The surface this nanobody covers on its target, a bacterial cyclophilin-like domain-containing protein, is made of strands and loops, with aromatic side chains among small, polar and charged ones.

Target sequence: MKIQLSAGQTVLTATLLDNPTSRDFMALLPLTLTLKDYARTEKISDPPRKLSTEGAPPGSNASAGDITLYAPWGNLAIFYKDFGYASGLIPLGRIDSGVDMLAHLEGDVTFERIED

Starting nanobody: QWQLVESGGGLVQAGGSLRLSCTASGFTFSTYYMAWYRQTAGNEREWVAFIKSDGQTNYAKSVKGRFTISRDNAKNTVYLQMNSLKPEDTAVYYCATESYDEDYAREYHWGQGTPVTVSS

All structures and changes in binding described here are computed, and none has been checked by experiment. Numbering runs sequentially along each chain and follows no antibody scheme. Replacements are always in the binder, and each trial is built on and compared with the current lead, initially the starting nanobody.

## Trial 1: Ala105 and Arg106

The starting nanobody has no reliable placement on the target, so its contacts are unknown. Is the target predicted to be bound less tightly with methionine in place of Ala105 and leucine in place of Arg106, both in CDR3?

Result: Yes, less tightly. The variant cannot be placed reliably either, so contacts offer no explanation.

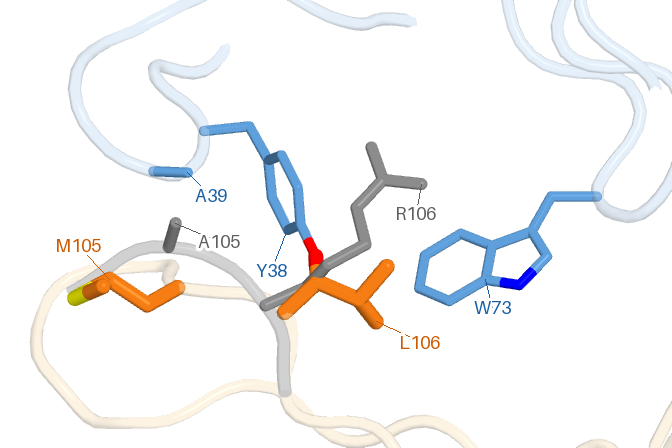
Met105 and Leu106 near target Tyr38, Ala39 and Trp73, with old side chains overlaid in gray, new ones orange and target residues blue. Each close-up shows one of several predicted models, with close polar atoms joined by dashes; the text goes by what most predictions agree on, which may be fewer bonds.

## Trial 2: Asn58

Is leucine in place of Asn58, in CDR2, a predicted gain, loss or neutral change for binding?

Result: Loss. A polar amide gives way to a hydrocarbon of similar size, but the binding position remains too uncertain to show why this hurts.

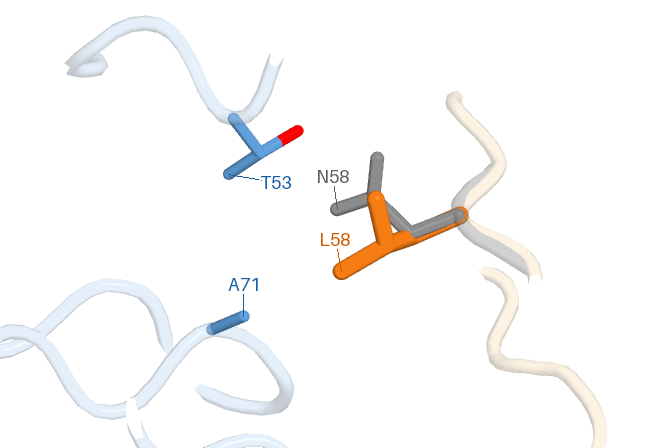
Leucine in place of Asn58, overlaid near target Thr53 and Ala71.

## Trial 3: Asn58

Can the shorter, branched valine in place of Asn58 be expected to benefit binding?

Result: No, it is predicted to be detrimental. Both hydrophobic options fare worse, which may reflect a preference for polarity, though neither yields trustworthy contacts.

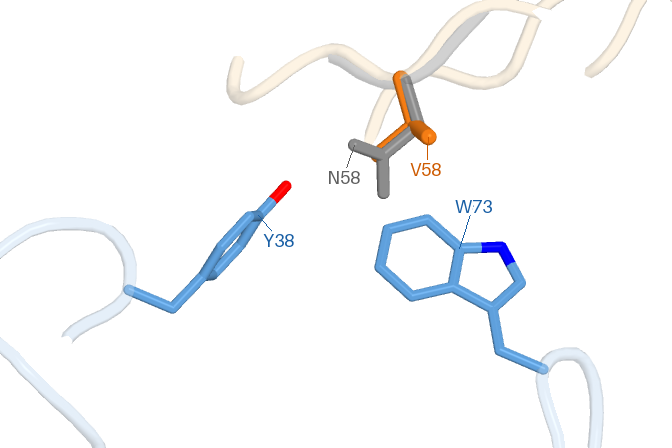
Valine in place of Asn58, overlaid near target Tyr38 and Trp73.

## Trial 4: Tyr104 and Ala105

Will modelled binding be less tight with tryptophan in place of Tyr104 and valine in place of Ala105?

Result: Yes, less tight. Both add bulk to CDR3, but with no dependable structure the cause stays open.

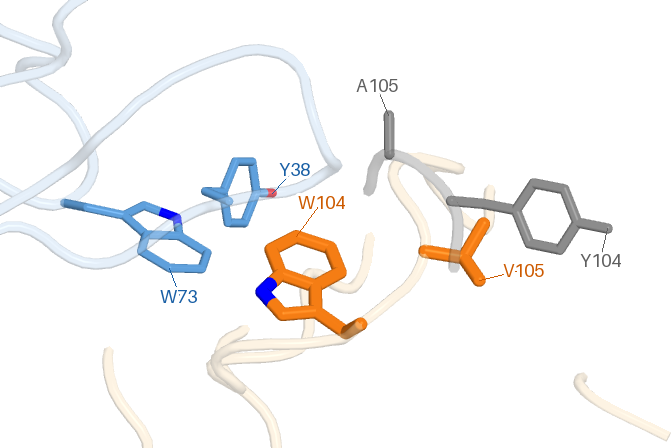
Trp104 and Val105 overlaid on the old residues, near target Tyr38 and Trp73.

## Trial 5: Tyr33 and Glu98

Do asparagine in place of Tyr33, in CDR1, and isoleucine in place of Glu98, in CDR3, make a gain, loss or neutral change?

Result: A predicted loss. An aromatic ring and a charge go together, and there are no credible contacts to separate their effects. The starting nanobody is still the current lead.

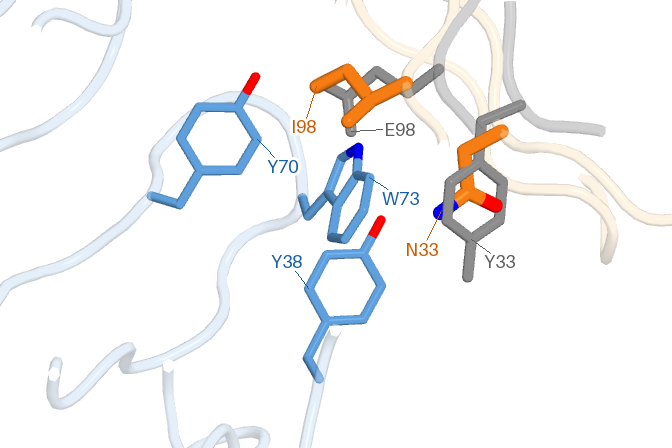
The Asn33 and Ile98 replacements, with target Tyr38, Tyr70 and Trp73.

## Trial 6: Glu98 and Tyr104

Can alanine in place of Glu98 and valine in place of Tyr104 be regarded as beneficial?

Result: Yes, the predicted benefit is large, and this becomes the current lead. The binder now takes a definite position, with Ala98 against target Trp73 and Val104 grazing target Tyr38 and Ala39. Removing a charge beside an aromatic ring may help, as may trimming the loop's bulk, but neither replacement can be credited alone.

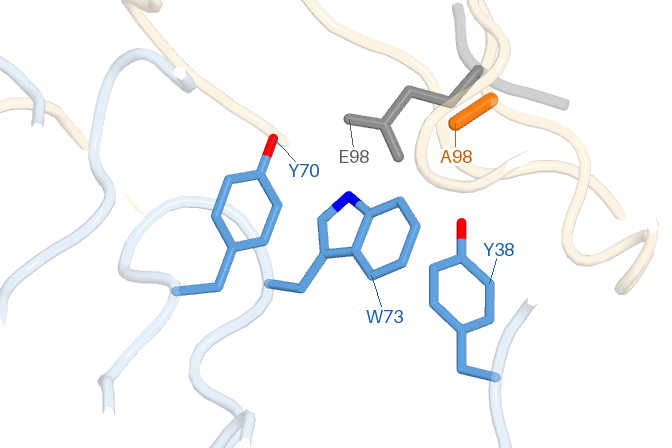
Alanine in place of Glu98, with target Tyr38, Tyr70 and Trp73.

## Trial 7: Lys52

In CDR2, Lys52 lies against target Trp73 and hydrogen-bonds to its backbone. Will the target be held less tightly with leucine in place of Lys52?

Result: Yes, far less tightly in the prediction, and the binder loses its defined position. Leucine's side chain cannot donate a hydrogen bond, which probably contributes.

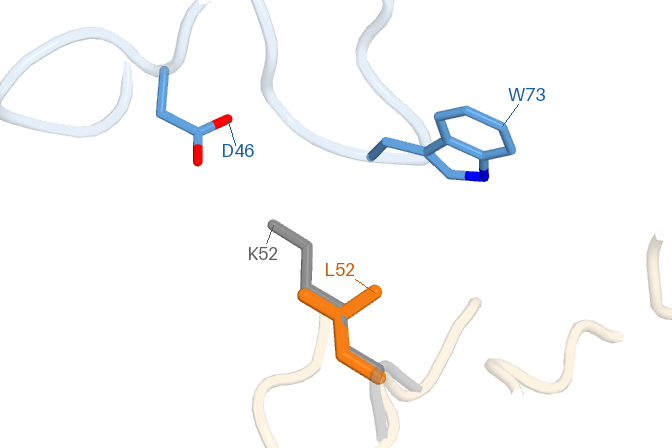
Leucine in place of Lys52, overlaid on the earlier complex near target Asp46 and Trp73.

## Trial 8: Gln56 and Val104

Gln56, in CDR2, makes no lasting contact, while Val104 brushes target Tyr38 and Ala39. Are serine in place of Gln56 and glycine in place of Val104 together a gain, loss or neutral change?

Result: A large predicted loss, with no reliable placement. The sparse old contacts do not explain it. Glycine might make CDR3 too flexible, but its effect is not isolated.

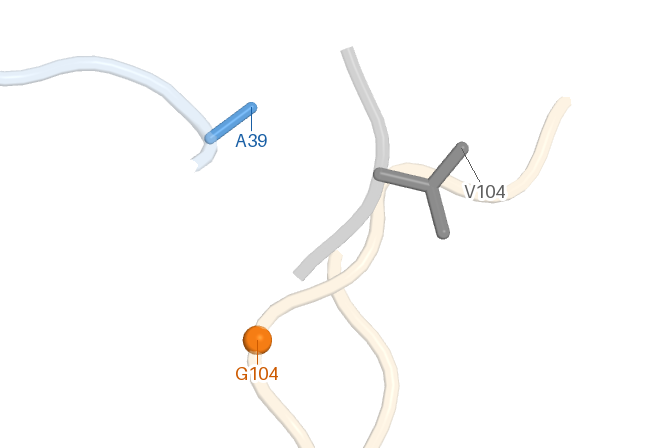
Glycine in place of Val104, overlaid on the earlier complex near target Ala39.

## Trial 9: Arg106

Arg106 forms a salt bridge with target Glu42 and rests against target Tyr38, Tyr70 and Phe83, while its backbone hydrogen-bonds to that Tyr38. Can leucine in place of Arg106 be considered beneficial?

Result: No, it is predicted to be strongly detrimental, and the binder's position becomes uncertain. Leucine could suit aromatic neighbours, but probably misses arginine's reach and positive charge.

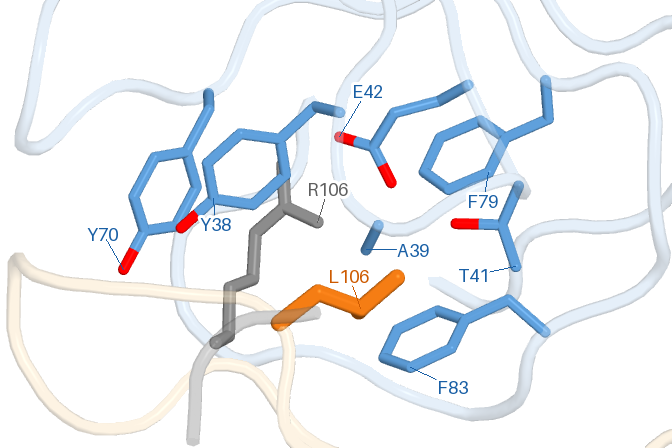
Leucine in place of Arg106, with target Tyr38, Glu42, Tyr70 and Phe83.

## Trial 10: Arg106

Among those same neighbours, will tyrosine in place of Arg106 loosen predicted binding?

Result: Yes, greatly, and no convincing arrangement emerges. A ring and a hydroxyl apparently cannot stand in for a flexible cation that pairs with target Glu42.

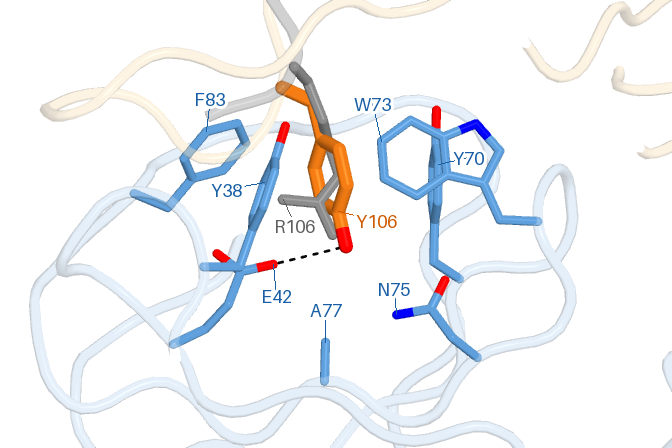
Tyrosine in place of Arg106, with target Tyr38, Glu42, Tyr70, Trp73 and Phe83.

## Trial 11: Ala98

Ala98 sits against target Trp73. Should threonine in place of Ala98 be labelled gain, loss or neutral?

Result: A predicted gain, carried forward in the current lead. Thr98 only skims target Trp73, but binder Tyr100 now meets target Ile44. The branched side chain may help by shaping CDR3 more than through its own contact.

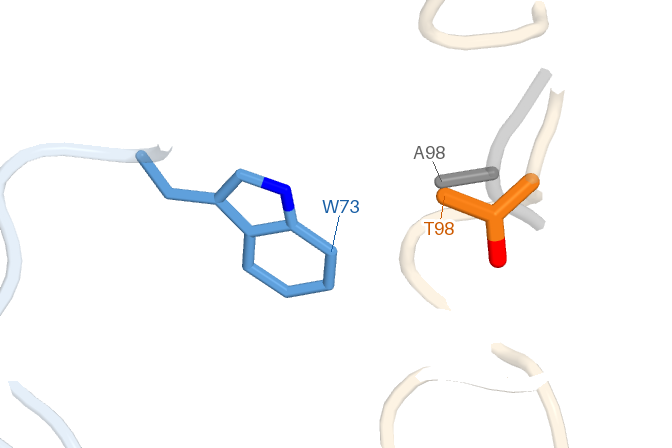
Threonine in place of Ala98, with target Trp73.

## Trial 12: Tyr100

In CDR3, Tyr100 leans on target Ile44 and Trp73. Can glutamate in place of Tyr100 be expected to help?

Result: No, it is inconsequential for predicted binding and is not kept. Glu100 retains both contacts and forms a salt bridge with target Lys36, while binder Lys52 gains another with target Asp46. The cost of stripping water from these charges may cancel their attraction.

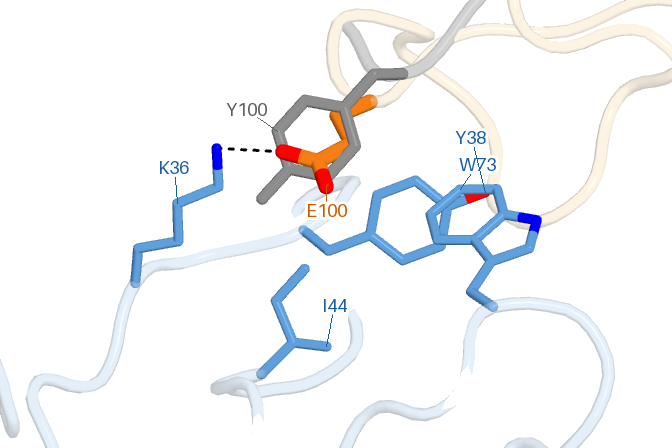
Glutamate in place of Tyr100, with target Lys36, Tyr38, Ile44 and Trp73.

## Trial 13: Arg106

In the current lead, Arg106 pairs with target Glu42, touches target Tyr70 and Phe83, and keeps its backbone hydrogen bond to target Tyr38. Will the target be bound less tightly with isoleucine in place of Arg106?

Result: Yes, predicted binding is far weaker, and the binder has no clear position. Three uncharged substitutes fare alike, supporting the inference that the charge matters.

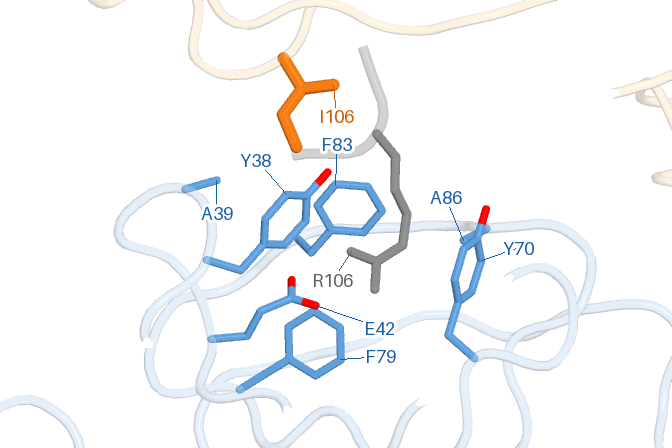
Isoleucine in place of Arg106, overlaid on the earlier complex near target Tyr38, Glu42, Tyr70 and Phe83.

## Trial 14: Tyr100

Tyr100 still contacts target Ile44 and Trp73. Is isoleucine in place of Tyr100 a gain, loss or neutral change?

Result: A gain in computed binding, and the variant becomes the current lead. Ile100 keeps both partners and adds target Tyr38. A compact, branched hydrocarbon seems to fit this nonpolar patch better than a flat ring or a charge.

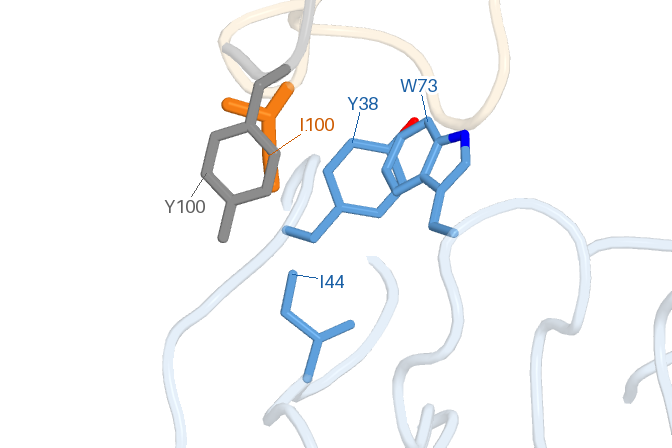
Isoleucine in place of Tyr100, with target Tyr38, Ile44 and Trp73.

## Trial 15: Phe50 and Ser99

Phe50, in CDR2, covers target Pro72 and Trp73, and Ser99, in CDR3, just reaches target Tyr38. Are isoleucine in place of Phe50 and leucine in place of Ser99 beneficial together?

Result: No, the pair is predicted to be detrimental. Ile50 keeps the same partners, while Leu99 finds no consistent one. Either the missing ring or a disturbed CDR3 could be responsible.

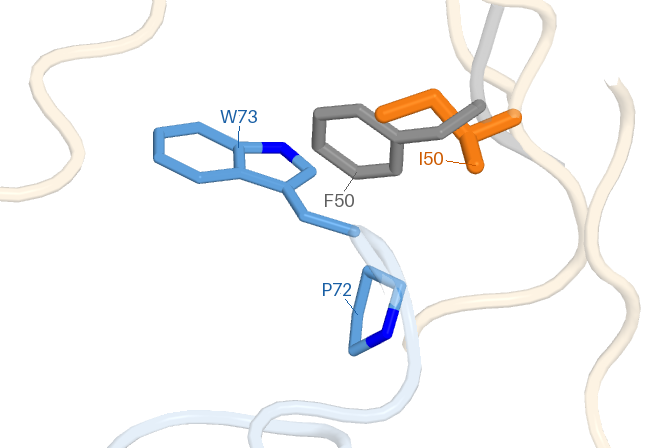
Isoleucine in place of Phe50, with target Pro72 and Trp73.

## Trial 16: Ile100 and Asp103

Ile100 touches target Tyr38, Ile44 and Trp73, and Asp103, also in CDR3, grazes target Ala39. Will binding be less tight with valine in place of Ile100 and serine in place of Asp103?

Result: No, it is predicted to be about equally tight, and the current lead stands. Val100 retains only target Trp73, and Ser103 still grazes target Ala39. The contacts do not explain the tie, and one replacement might offset the other.

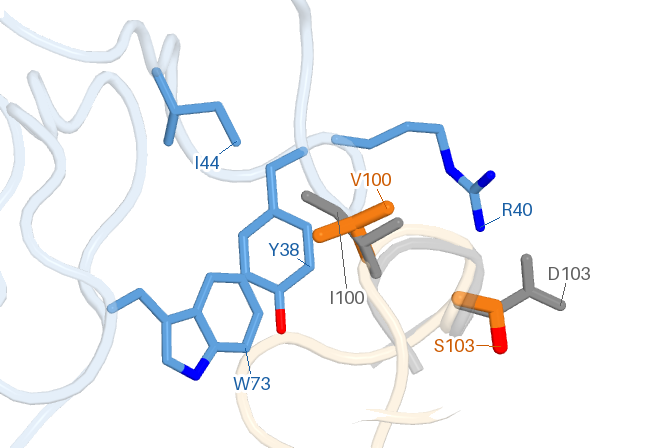
The Val100 and Ser103 replacements, with target Tyr38, Arg40, Ile44 and Trp73.

## Trial 17: Tyr108

Near the end of CDR3, Tyr108 hydrogen-bonds to target Tyr70. Does valine in place of Tyr108 count as gain, loss or neutral?

Result: A large predicted loss. Val108 makes no stable contact, binder Ala105 leaves target Tyr38 and Phe83, and binder Arg106 loses its backbone hydrogen bond. New backbone hydrogen bonds, from binder Ser99 to target Tyr38 and binder Glu102 to target Ala39, do not compensate. The tyrosine probably anchors the loop.

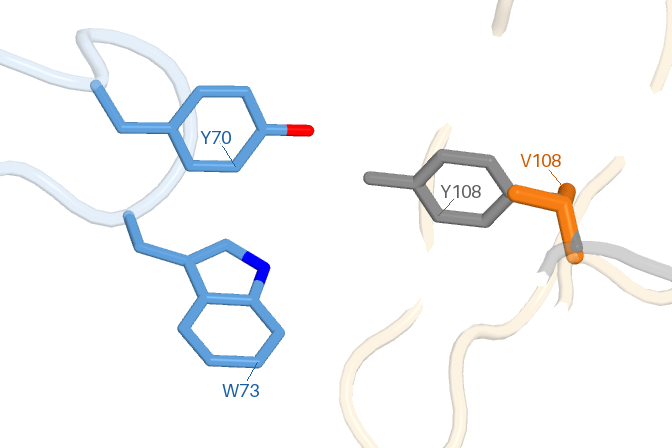
Valine in place of Tyr108, with target Tyr70 and Trp73.

## Trial 18: Thr98

In the current lead, Thr98 rests against target Trp73. Can alanine in place of Thr98 be regarded as beneficial?

Result: No, it is highly detrimental to predicted binding. Ala98 makes only glancing contact with that ring, and binder Ala105 parts from target Tyr38 and Phe83. This again suggests that threonine supports the shape of CDR3.

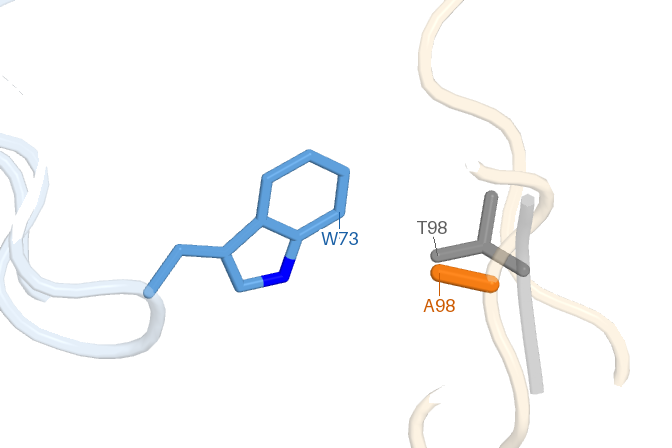
Alanine in place of Thr98, with target Trp73.

## Trial 19: Ala105

Ala105 nestles against target Tyr38 and Phe83. Will the target be bound less tightly with tyrosine in place of Ala105?

Result: Yes, far less tightly by prediction. Tyr105 keeps both partners, reaches target Ala39 and hydrogen-bonds to target Glu42, while binder Glu102 gains contacts with target Lys36, Tyr38 and Ala39. However, binder Ile100 loses target Trp73, and binder Arg106 loses target Phe83. The large ring may displace packing worth more than it adds.

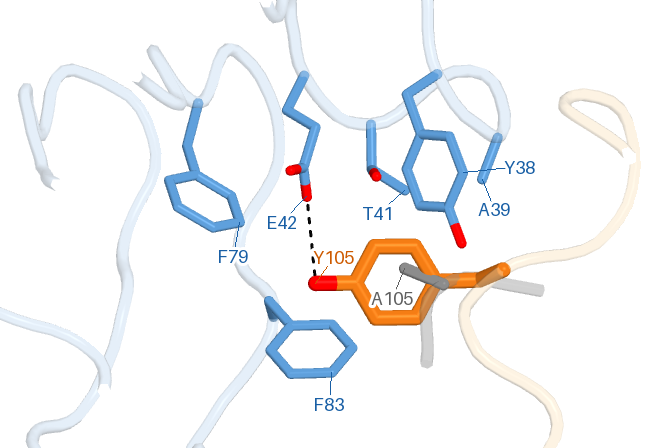
Tyrosine in place of Ala105, with target Tyr38, Ala39, Glu42 and Phe83.

## The best design

The best design overall is that of trial 14: QWQLVESGGGLVQAGGSLRLSCTASGFTFSTYYMAWYRQTAGNEREWVAFIKSDGQTNYAKSVKGRFTISRDNAKNTVYLQMNSLKPEDTAVYYCATTSIDEDVAREYHWGQGTPVTVSS

Relative to the start, it has threonine in place of Glu98, isoleucine in place of Tyr100 and valine in place of Tyr104. Its predicted binding is far better, though the modelled interface is only moderately certain.

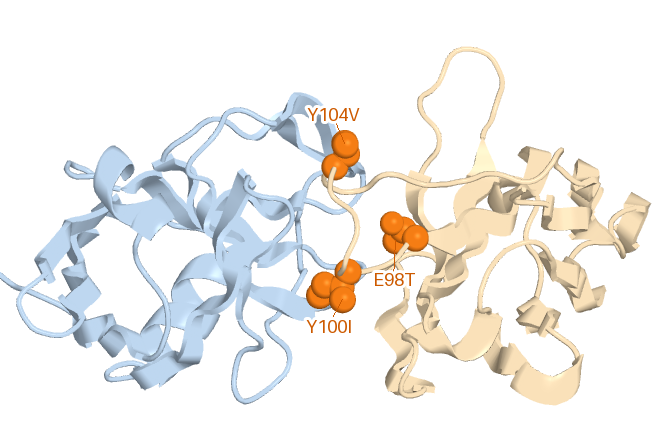
The whole final complex, with the target pale blue, the binder pale orange and side chains that differ from the start as orange spheres.

## What this target wants

The predictions favor a binder that surrounds target Trp73, here with Tyr33, Phe50, Lys52, Thr98 and Ile100. They prefer a hydrogen-bond donor at binder position 52, threonine over alanine at 98, and a branched hydrocarbon at 100.

At target Tyr38, Glu42, Tyr70 and Phe83, they favor a small side chain at binder position 105, a charged arginine at 106 and a hydrogen-bonding tyrosine at 108. Polar Asn58 in the binder also seems worth keeping, as it hydrogen-bonds to target Lys50 and the backbone of target Pro72. Framework contacts, including binder Trp47 against target Pro72 and binder Lys61 with target Glu54, extend the interface but are untested.

The predictions argue against removing the binder's polar anchors at 52, 106 and 108, adding bulk at 105 and, less certainly, using glycine at 104. They give no automatic reward for extra salt bridges or hydrogen bonds, especially where the existing packing of CDR3 is disturbed.